The target is an MmcQ/YjbR family DNA-binding protein from Alphaproteobacteria, possibly a single domain of it. Its binding site consists mostly of strands and loops, with aromatic and charged side chains. The binder is a 65-residue minibinder with three helices. All structures and binding effects described here are computed, and none is measured.

Target sequence: MIRFRVPEGTATRMTPAAIDRFCRSLRGATRVVQWEGVIVFKVGGKMFAMLPRDDDGSGRELWFKADDAYYDTMKNAPGFRPCPYLARAHWVAVAQPARLPVDQIRAYIRRAHAVIAARLPRKTQLALGFEPPPRQVRRPPRGFDRMR

Starting binder sequence: EEEEVDEDDLNAFMRSMASTMAREMFGDAADARALMASLSESPEFRRFARRLLRRKRRREREEEQ

Folding the sequences together gives this model.
Amino acid sequence: MIRFRVPEGTATRMTPAAIDRFCRSLRGATRVVQWEGVIVFKVGGKMFAMLPRDDDGSGRELWFKADDAYYDTMKNAPGFRPCPYLARAHWVAVAQPARLPVDQIRAYIRRAHAVIAARLPRKTQLALGFEPPPRQVRRPPRGFDRMR
Amino acid sequence: EEEEVDEDDLNAFMRSMASTMAREMFGDAADARALMASLSESPEFRRFARRLLRRKRRREREEEQ
């Protein structure tokens, strides 16, 4: 009997539990509880997403690093806003991530992870198993090009 | 009723949060210092930190039973 593997991240909604599971599935990701119950997700010791604690029952927000290229658009999108205190770092907050398309939230988190990982020292990137930059031809064509 | 927090404890909690955020969000020391300064002067960040510290104190009392 052949069984298809169920892909990771098959949640039907990005609830706090689904976000937690998805963030932890990313390469080199760690989960730390900081600041009296804030769930913080890091890669190489740098934060890429958070689930701030919400004791009033309104539900946990999702805070994440926006790609700088999309920050201005993202911060104004429905259900998004500049992250409290962290707008200078181009973070955004999503008040009700479970109400948004799962693939959209996953894509934003995956991009947050990627942009933060790309800022890590190269040694750290390699230690975490990230692929090195595109291979460069170490042996350029002989000085032939300069003869032309 | 809201519990009072020691303002020195709040200042220390705020500094710890801001320092960690700055260090863990930026690789460049100048950018990290700028974020630290911004957070230290933010009344909104102070209110957020106070709310979190109150939760910590409430939880500590519950754990003492």

At the start, binder helix 1 lies against the target's Trp35, Lys42 and Met47, while helices 2 and 3 meet its Tyr85. Every mutation is in the binder. Each mutant is made from and compared with the parent sequence, meaning the best design so far.

## Mutant 1

E24A with S38V scores far below the parent sequence. Binder Glu24, in helix 1, forms a salt bridge with target Lys42, packs against Met47 and shares a backbone hydrogen bond with it; Ser38, in helix 2, only grazes target Arg88. No reliable pose emerges for the mutant. Losing the charge pair is a plausible cause.

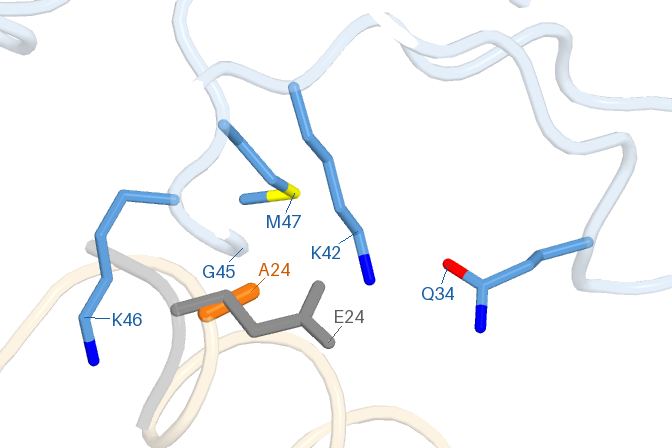
E24A near target Lys42 and Met47, with the old side chain gray, the new one orange and target residues blue. Only one of the repeated predictions is pictured each time, with dashes for its possible hydrogen bonds; the text goes by what most predictions agree on, which may be fewer bonds.

## Mutant 2

F48T and R55A, both in helix 3, greatly reduce predicted binding. Thr48 keeps the contact Phe48 makes with target Tyr85 and adds Trp63. Ala55 has no lasting contact, whereas Arg55 lies against target Glu36 and Arg53 and pairs with Asp55. The lost ring and the lost charge may both contribute.

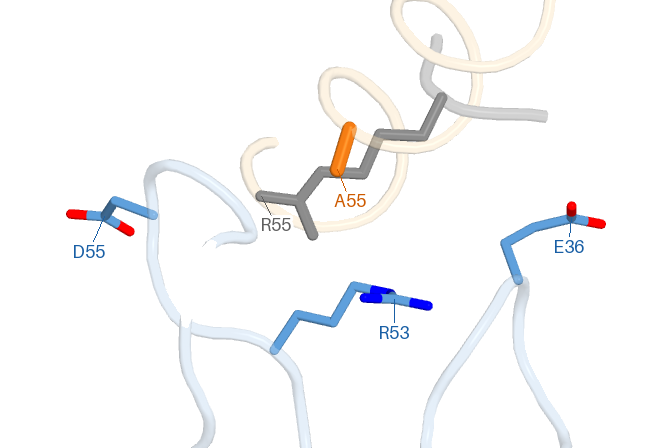
R55A beside target Glu36, Arg53 and Asp55.

## Mutant 3

With M17R and L52K, predicted binding falls sharply. Binder Met17 in helix 1 and Leu52 in helix 3 both rest on target Trp35. The mutant cannot be placed with confidence, perhaps because two charges replace the nonpolar cover of that ring.

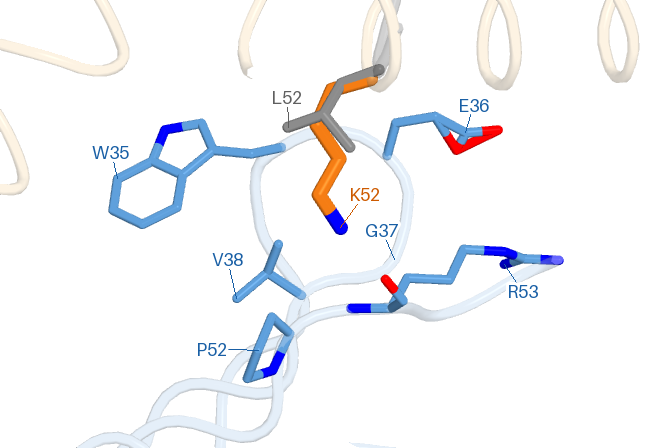
L52K laid onto the parent's pose, near target Trp35, Glu36 and Val38.

## Mutant 4

F26W with L35E scores below the parent sequence. In the loop after helix 1, Trp26 retains the packing of Phe26 on target Ala89 but loses its hydrogen bond to the target at Lys46. In helix 2, Glu35 replaces a leucine that hardly reaches the target and forms a salt bridge with its Arg88. A new charge pair does not guarantee a net gain.

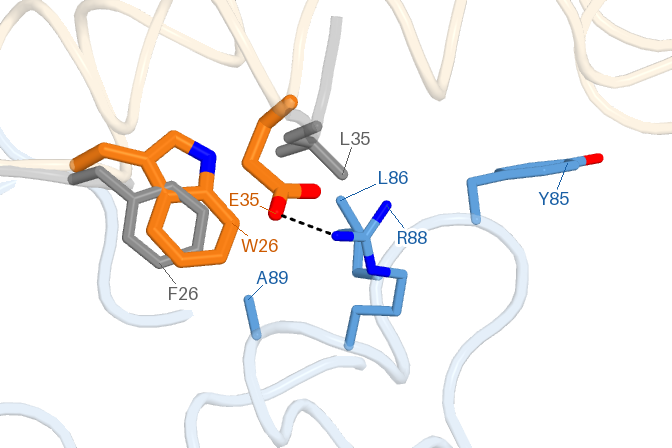
F26W and L35E near target Tyr85, Leu86, Arg88 and Ala89.

## Mutant 5

M21L and R23S, in helix 1, improve predicted binding. Met21 touches only target Trp35, whereas Leu21 also reaches Met47 and Leu86, so branched leucine appears to fill this nonpolar patch better. Ser23 keeps the backbone hydrogen bond of Arg23 to target Lys46 while removing a positive charge near that lysine. Either mutation could help, and both enter the parent sequence.

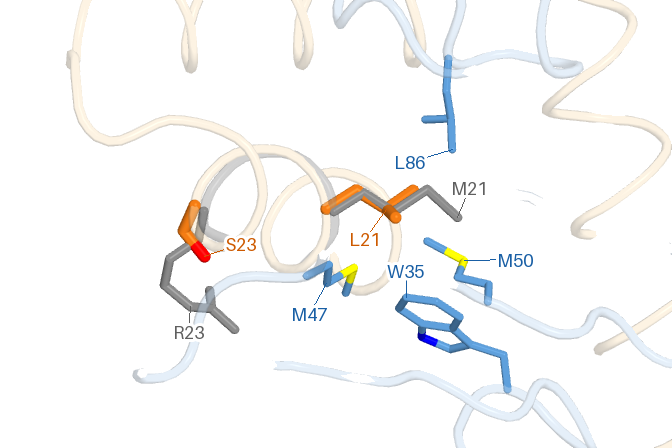
M21L and R23S with target Trp35, Met47, Met50 and Leu86.

## Mutant 6

E24D with L39I scores far below the new parent sequence. Asp24 keeps the salt bridge to target Lys42 and the Met47 contacts, but the shorter side chain no longer packs on the lysine. Ile39, in helix 2, loses the contact of Leu39 with target Tyr85, and binder Ala34 and Leu35 leave target Arg88. Even conservative mutations seem able to disturb the fit.

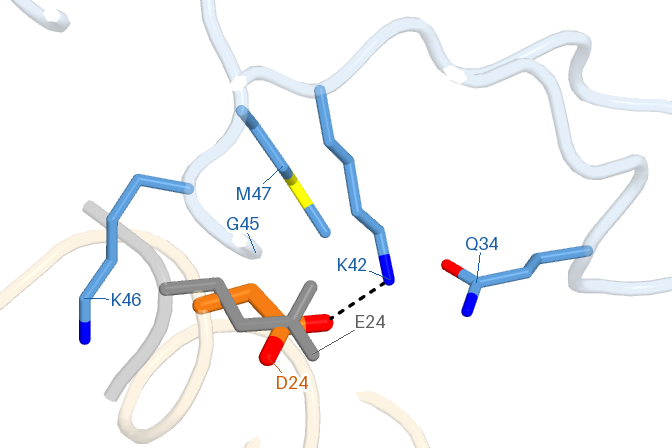
E24D beside target Lys42 and Met47.

## Mutant 7

Predicted binding is reduced by E24Q and F26L. Neutral Gln24 hydrogen-bonds to target Gln34 and Lys42, probably an incomplete substitute for the salt bridge. Leu26 gives up the target's Lys46 and Ala89 and leans on its Arg119.

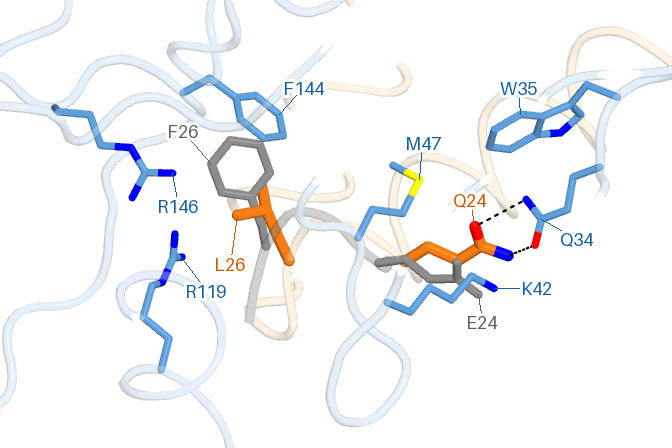
E24Q and F26L near target Gln34, Lys42, Met47 and Arg119.

## Mutant 8

The E24R, F48S mutant scores far below the parent sequence, and its pose is uncertain. Arginine would bring a like charge to target Lys42, while serine removes the ring lying against target Tyr85. Either could account for the drop.

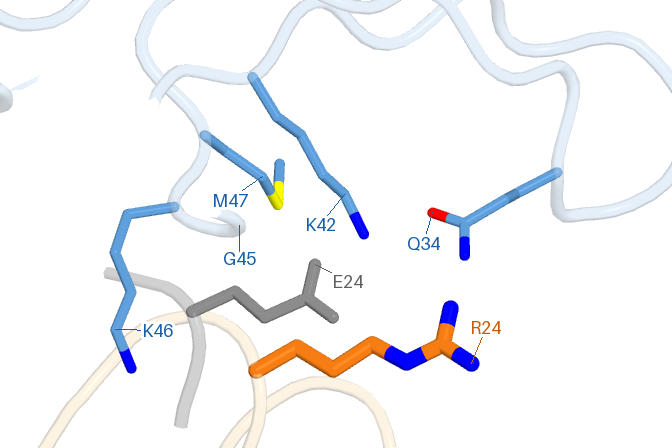
E24R near target Lys42, Lys46 and Met47.

## Mutant 9

F45A and F48M reduce predicted binding. In the parent sequence, both of these helix 3 phenylalanines contact target Tyr85. Ala45 still touches it, but Met48 shifts to target Trp63, suggesting that the tyrosine is less well enclosed.

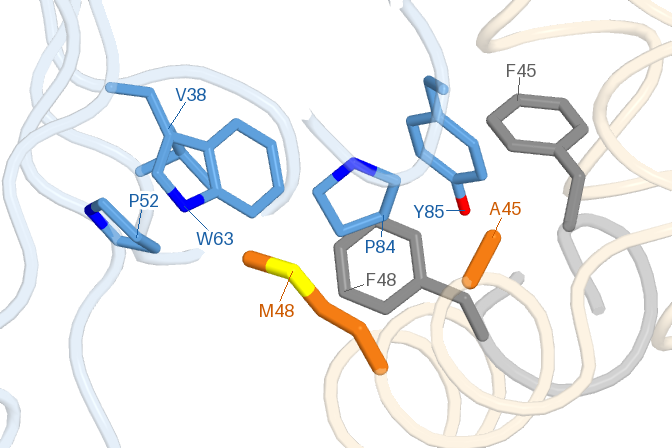
F45A and F48M near target Trp63 and Tyr85.

## Mutant 10

L21V with S23I brings a large reduction in predicted binding. Val21 keeps target Trp35 but loses Met47 and Leu86, presumably because it is too short. Ile23 preserves the backbone bond to target Lys46. Both new residues are beta-branched, which may also suit the helix poorly.

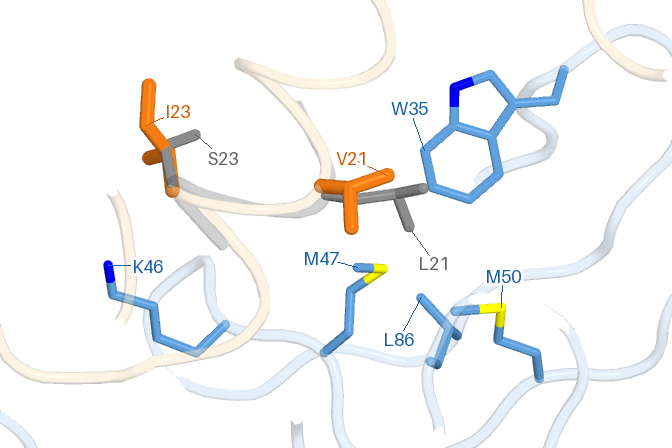
L21V and S23I with target Trp35, Lys46, Met47 and Leu86.

## Mutant 11

E24I and F48L score far below the parent sequence. No dependable pose is available to show new contacts. Isoleucine cannot pair with target Lys42 as Glu24 does, and leucine lacks the flat face Phe48 offers target Tyr85.

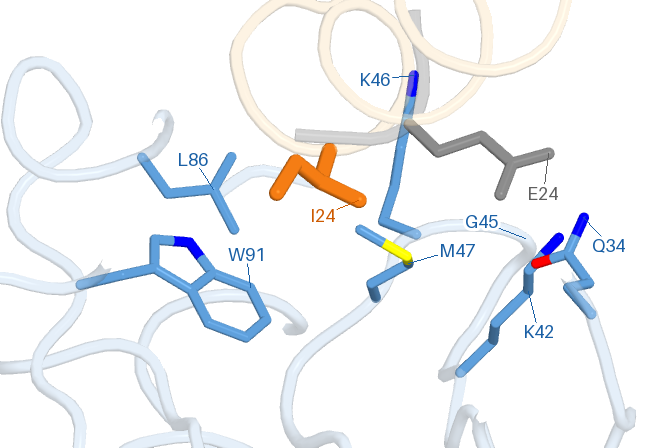
E24I near target Lys42, Met47 and Trp91.

## Mutant 12

With E24H and L35E, predicted binding is much reduced. His24 hydrogen-bonds to the backbone of target Gly45 and packs on Lys46 and Met47, but loses both the Lys42 salt bridge and the Met47 backbone bond. Glu35 again pairs with target Arg88, apparently without making up the loss.

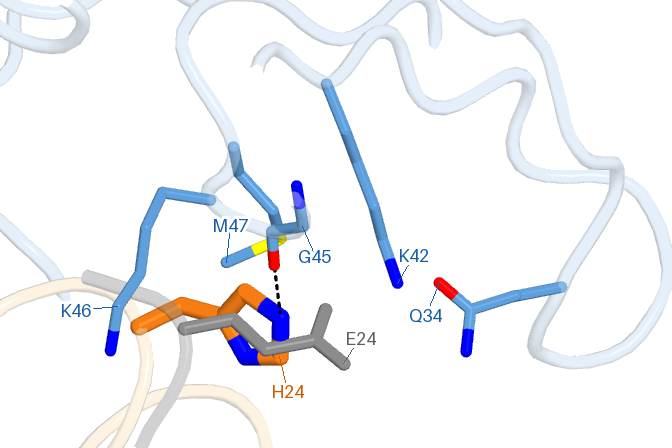
E24H beside target Lys42, Gly45, Lys46 and Met47.

## Mutant 13

M17A with M25Y scores well below the parent sequence, a large drop. Ala17 still touches target Trp35, though with less side chain. At the end of helix 1, Met25 lies against target Leu86 and Trp91, whereas Tyr25 meets only Ala89. Binder Leu21 also loses target Leu86, so the ring may be too bulky here.

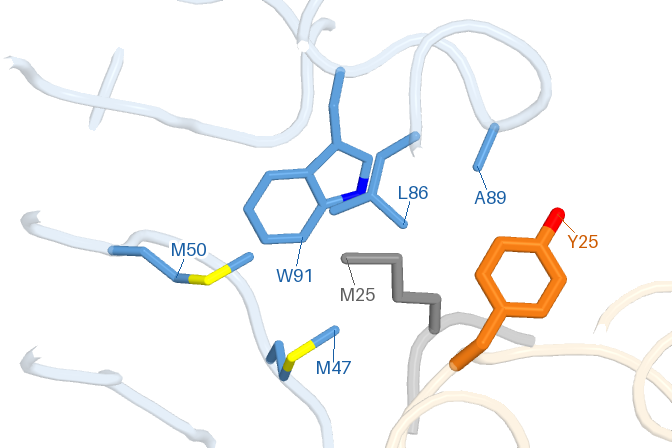
M25Y near target Leu86, Ala89 and Trp91.

## Mutant 14

F26E and G27Q, in the loop after helix 1, score above the parent sequence. Glu26 keeps the backbone bond to target Lys46 and gives up Ala89. Gln27 packs on target Arg119, where glycine only brushes Lys46. Polar and acidic side chains plausibly suit these basic surroundings, although no new salt bridge appears. Elsewhere, binder Phe13 gains target Trp35 and Phe48 gains Trp63, while Leu21 loses Leu86. Both mutations are carried forward.

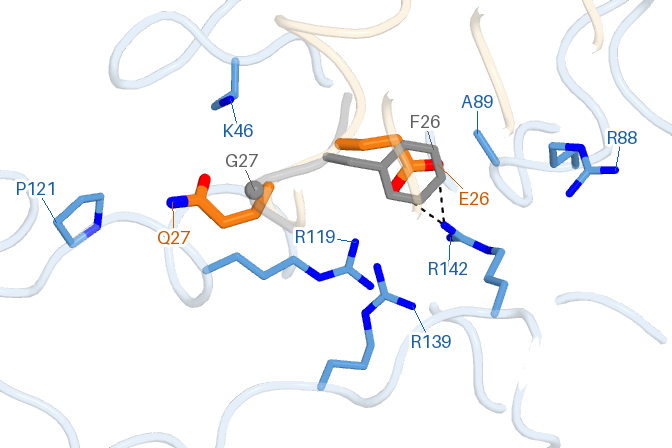
F26E and G27Q near target Lys46, Ala89 and Arg119.

## Mutant 15

E24Q with F48H strongly reduces predicted binding relative to the updated parent sequence. Gln24 again trades the salt bridge for hydrogen bonds to target Gln34 and Lys42. His48 packs on and hydrogen-bonds to target Tyr85 but loses Trp63. The added hydrogen bonds do not seem to compensate.

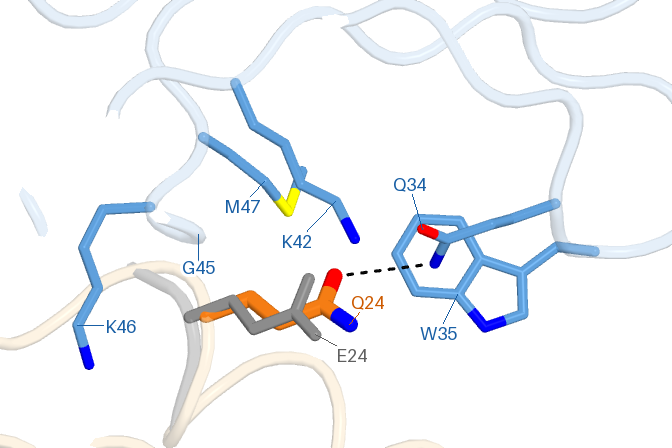
E24Q beside target Gln34, Lys42 and Met47.

## Mutant 16

L21M and E44A score below the parent sequence. The restored Met21 keeps target Trp35 but loses Met47. In helix 3, Ala44 touches target Tyr85 just as Glu44 does, so the clearer contact change is at position 21.

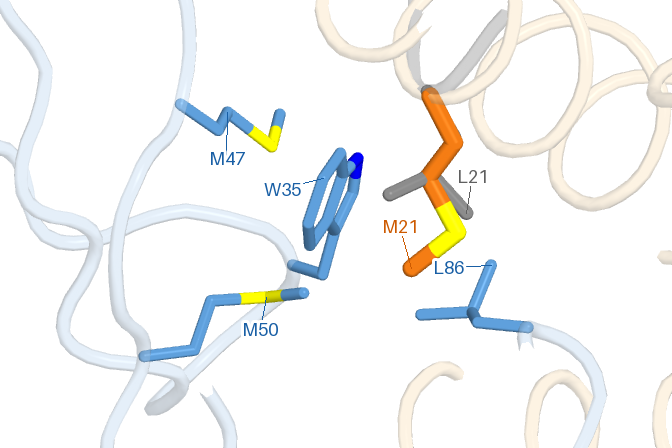
L21M with target Trp35, Met47 and Leu86.

## Mutant 17

Combining L21M with E24Q reduces predicted binding. Met21 contacts target Trp35 and Leu86 but again misses Met47, and Gln24 again forms hydrogen bonds in place of the Lys42 salt bridge. The result fits a preference for leucine and glutamate without separating the two.

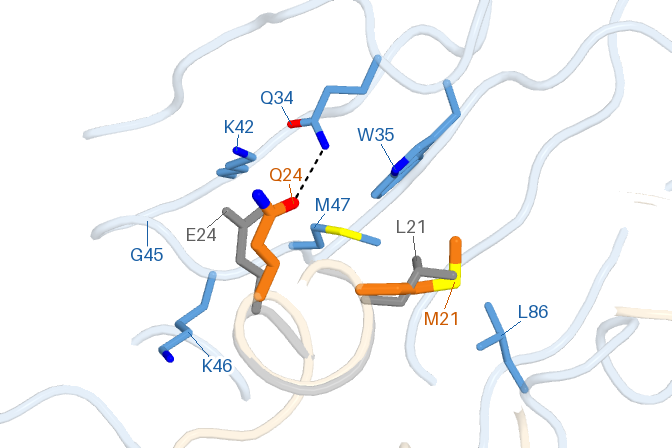
L21M and E24Q near target Trp35, Lys42, Met47 and Leu86.

## Mutant 18

The F13Y, L52W mutant scores below the parent sequence. Trp52 packs on target Trp35, which Leu52 now only skims, but Tyr13 in helix 1 largely loses the contact Phe13 has with that ring. Binder Phe48 also leaves target Trp63. The extra bulk may displace contacts rather than add to them.

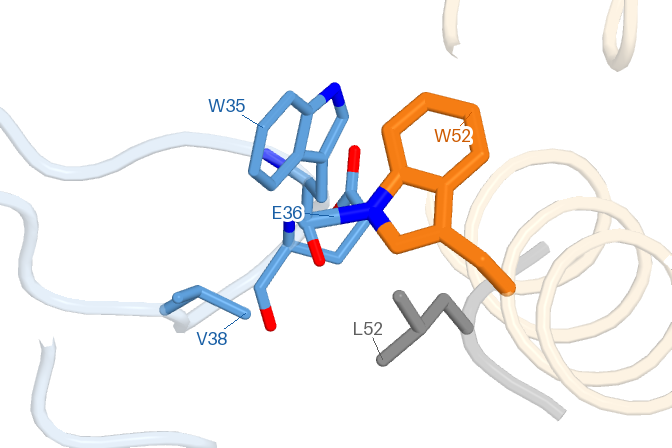
L52W beside target Trp35, Glu36 and Val38.

## Mutant 19

M25I with F48H leaves predicted binding essentially unchanged, and the parent sequence is retained. Ile25 matches the contacts of Met25 with target Met47, Leu86 and Trp91. His48 holds target Tyr85 but not Trp63. Since histidine is tolerated here, E24Q is the likelier cause of the drop in mutant 15.

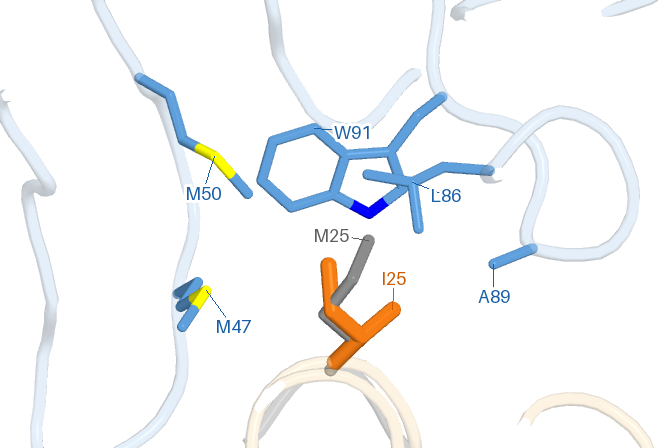
M25I with target Met47, Leu86 and Trp91.

## What the predictions favor

The best design is mutant 14, which carries M21L, R23S, F26E and G27Q. It scores far above the starting sequence and has a confidently predicted interface.

Final binder sequence: EEEEVDEDDLNAFMRSMASTLASEMEQDAADARALMASLSESPEFRRFARRLLRRKRRREREEEQ

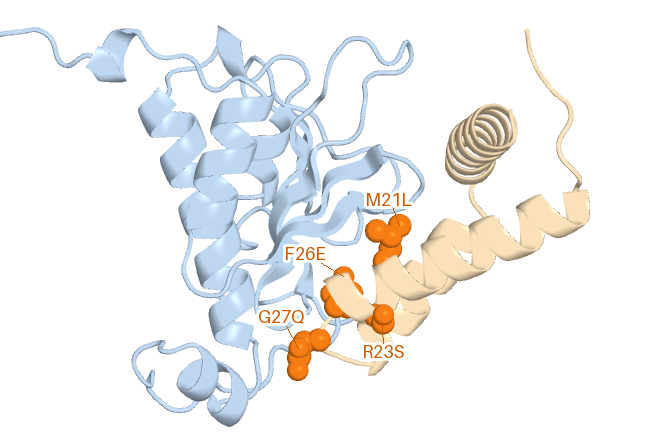
The final complex, with the target pale blue, the binder pale orange and side chains that differ from the start as orange spheres.

Because the mutations come in pairs, preferences at single positions are inferred. The most consistent is for binder Glu24, which pairs with target Lys42 and bonds to the backbone of Met47. Every mutant that replaces it scores lower, even with aspartate or glutamine.

Around it, the predictions favor nonpolar packing: binder Phe13, Met17 and Leu21 on target Trp35, with Leu21 also reaching Met47, and methionine or isoleucine at position 25 against target Leu86 and Trp91. Target Tyr85 is covered by binder Leu39, Phe45 and a ring at position 48, either phenylalanine or histidine. At the edges, polar Ser23, Glu26 and Gln27 suit the region of target Lys46 and Arg119, while the basic residues of helix 3 meet target Glu36 and Asp55.

The predictions argue against adding charge or bulk around target Trp35, shortening binder residue 21, placing tyrosine at 25, or stripping the rings and Arg55 from helix 3.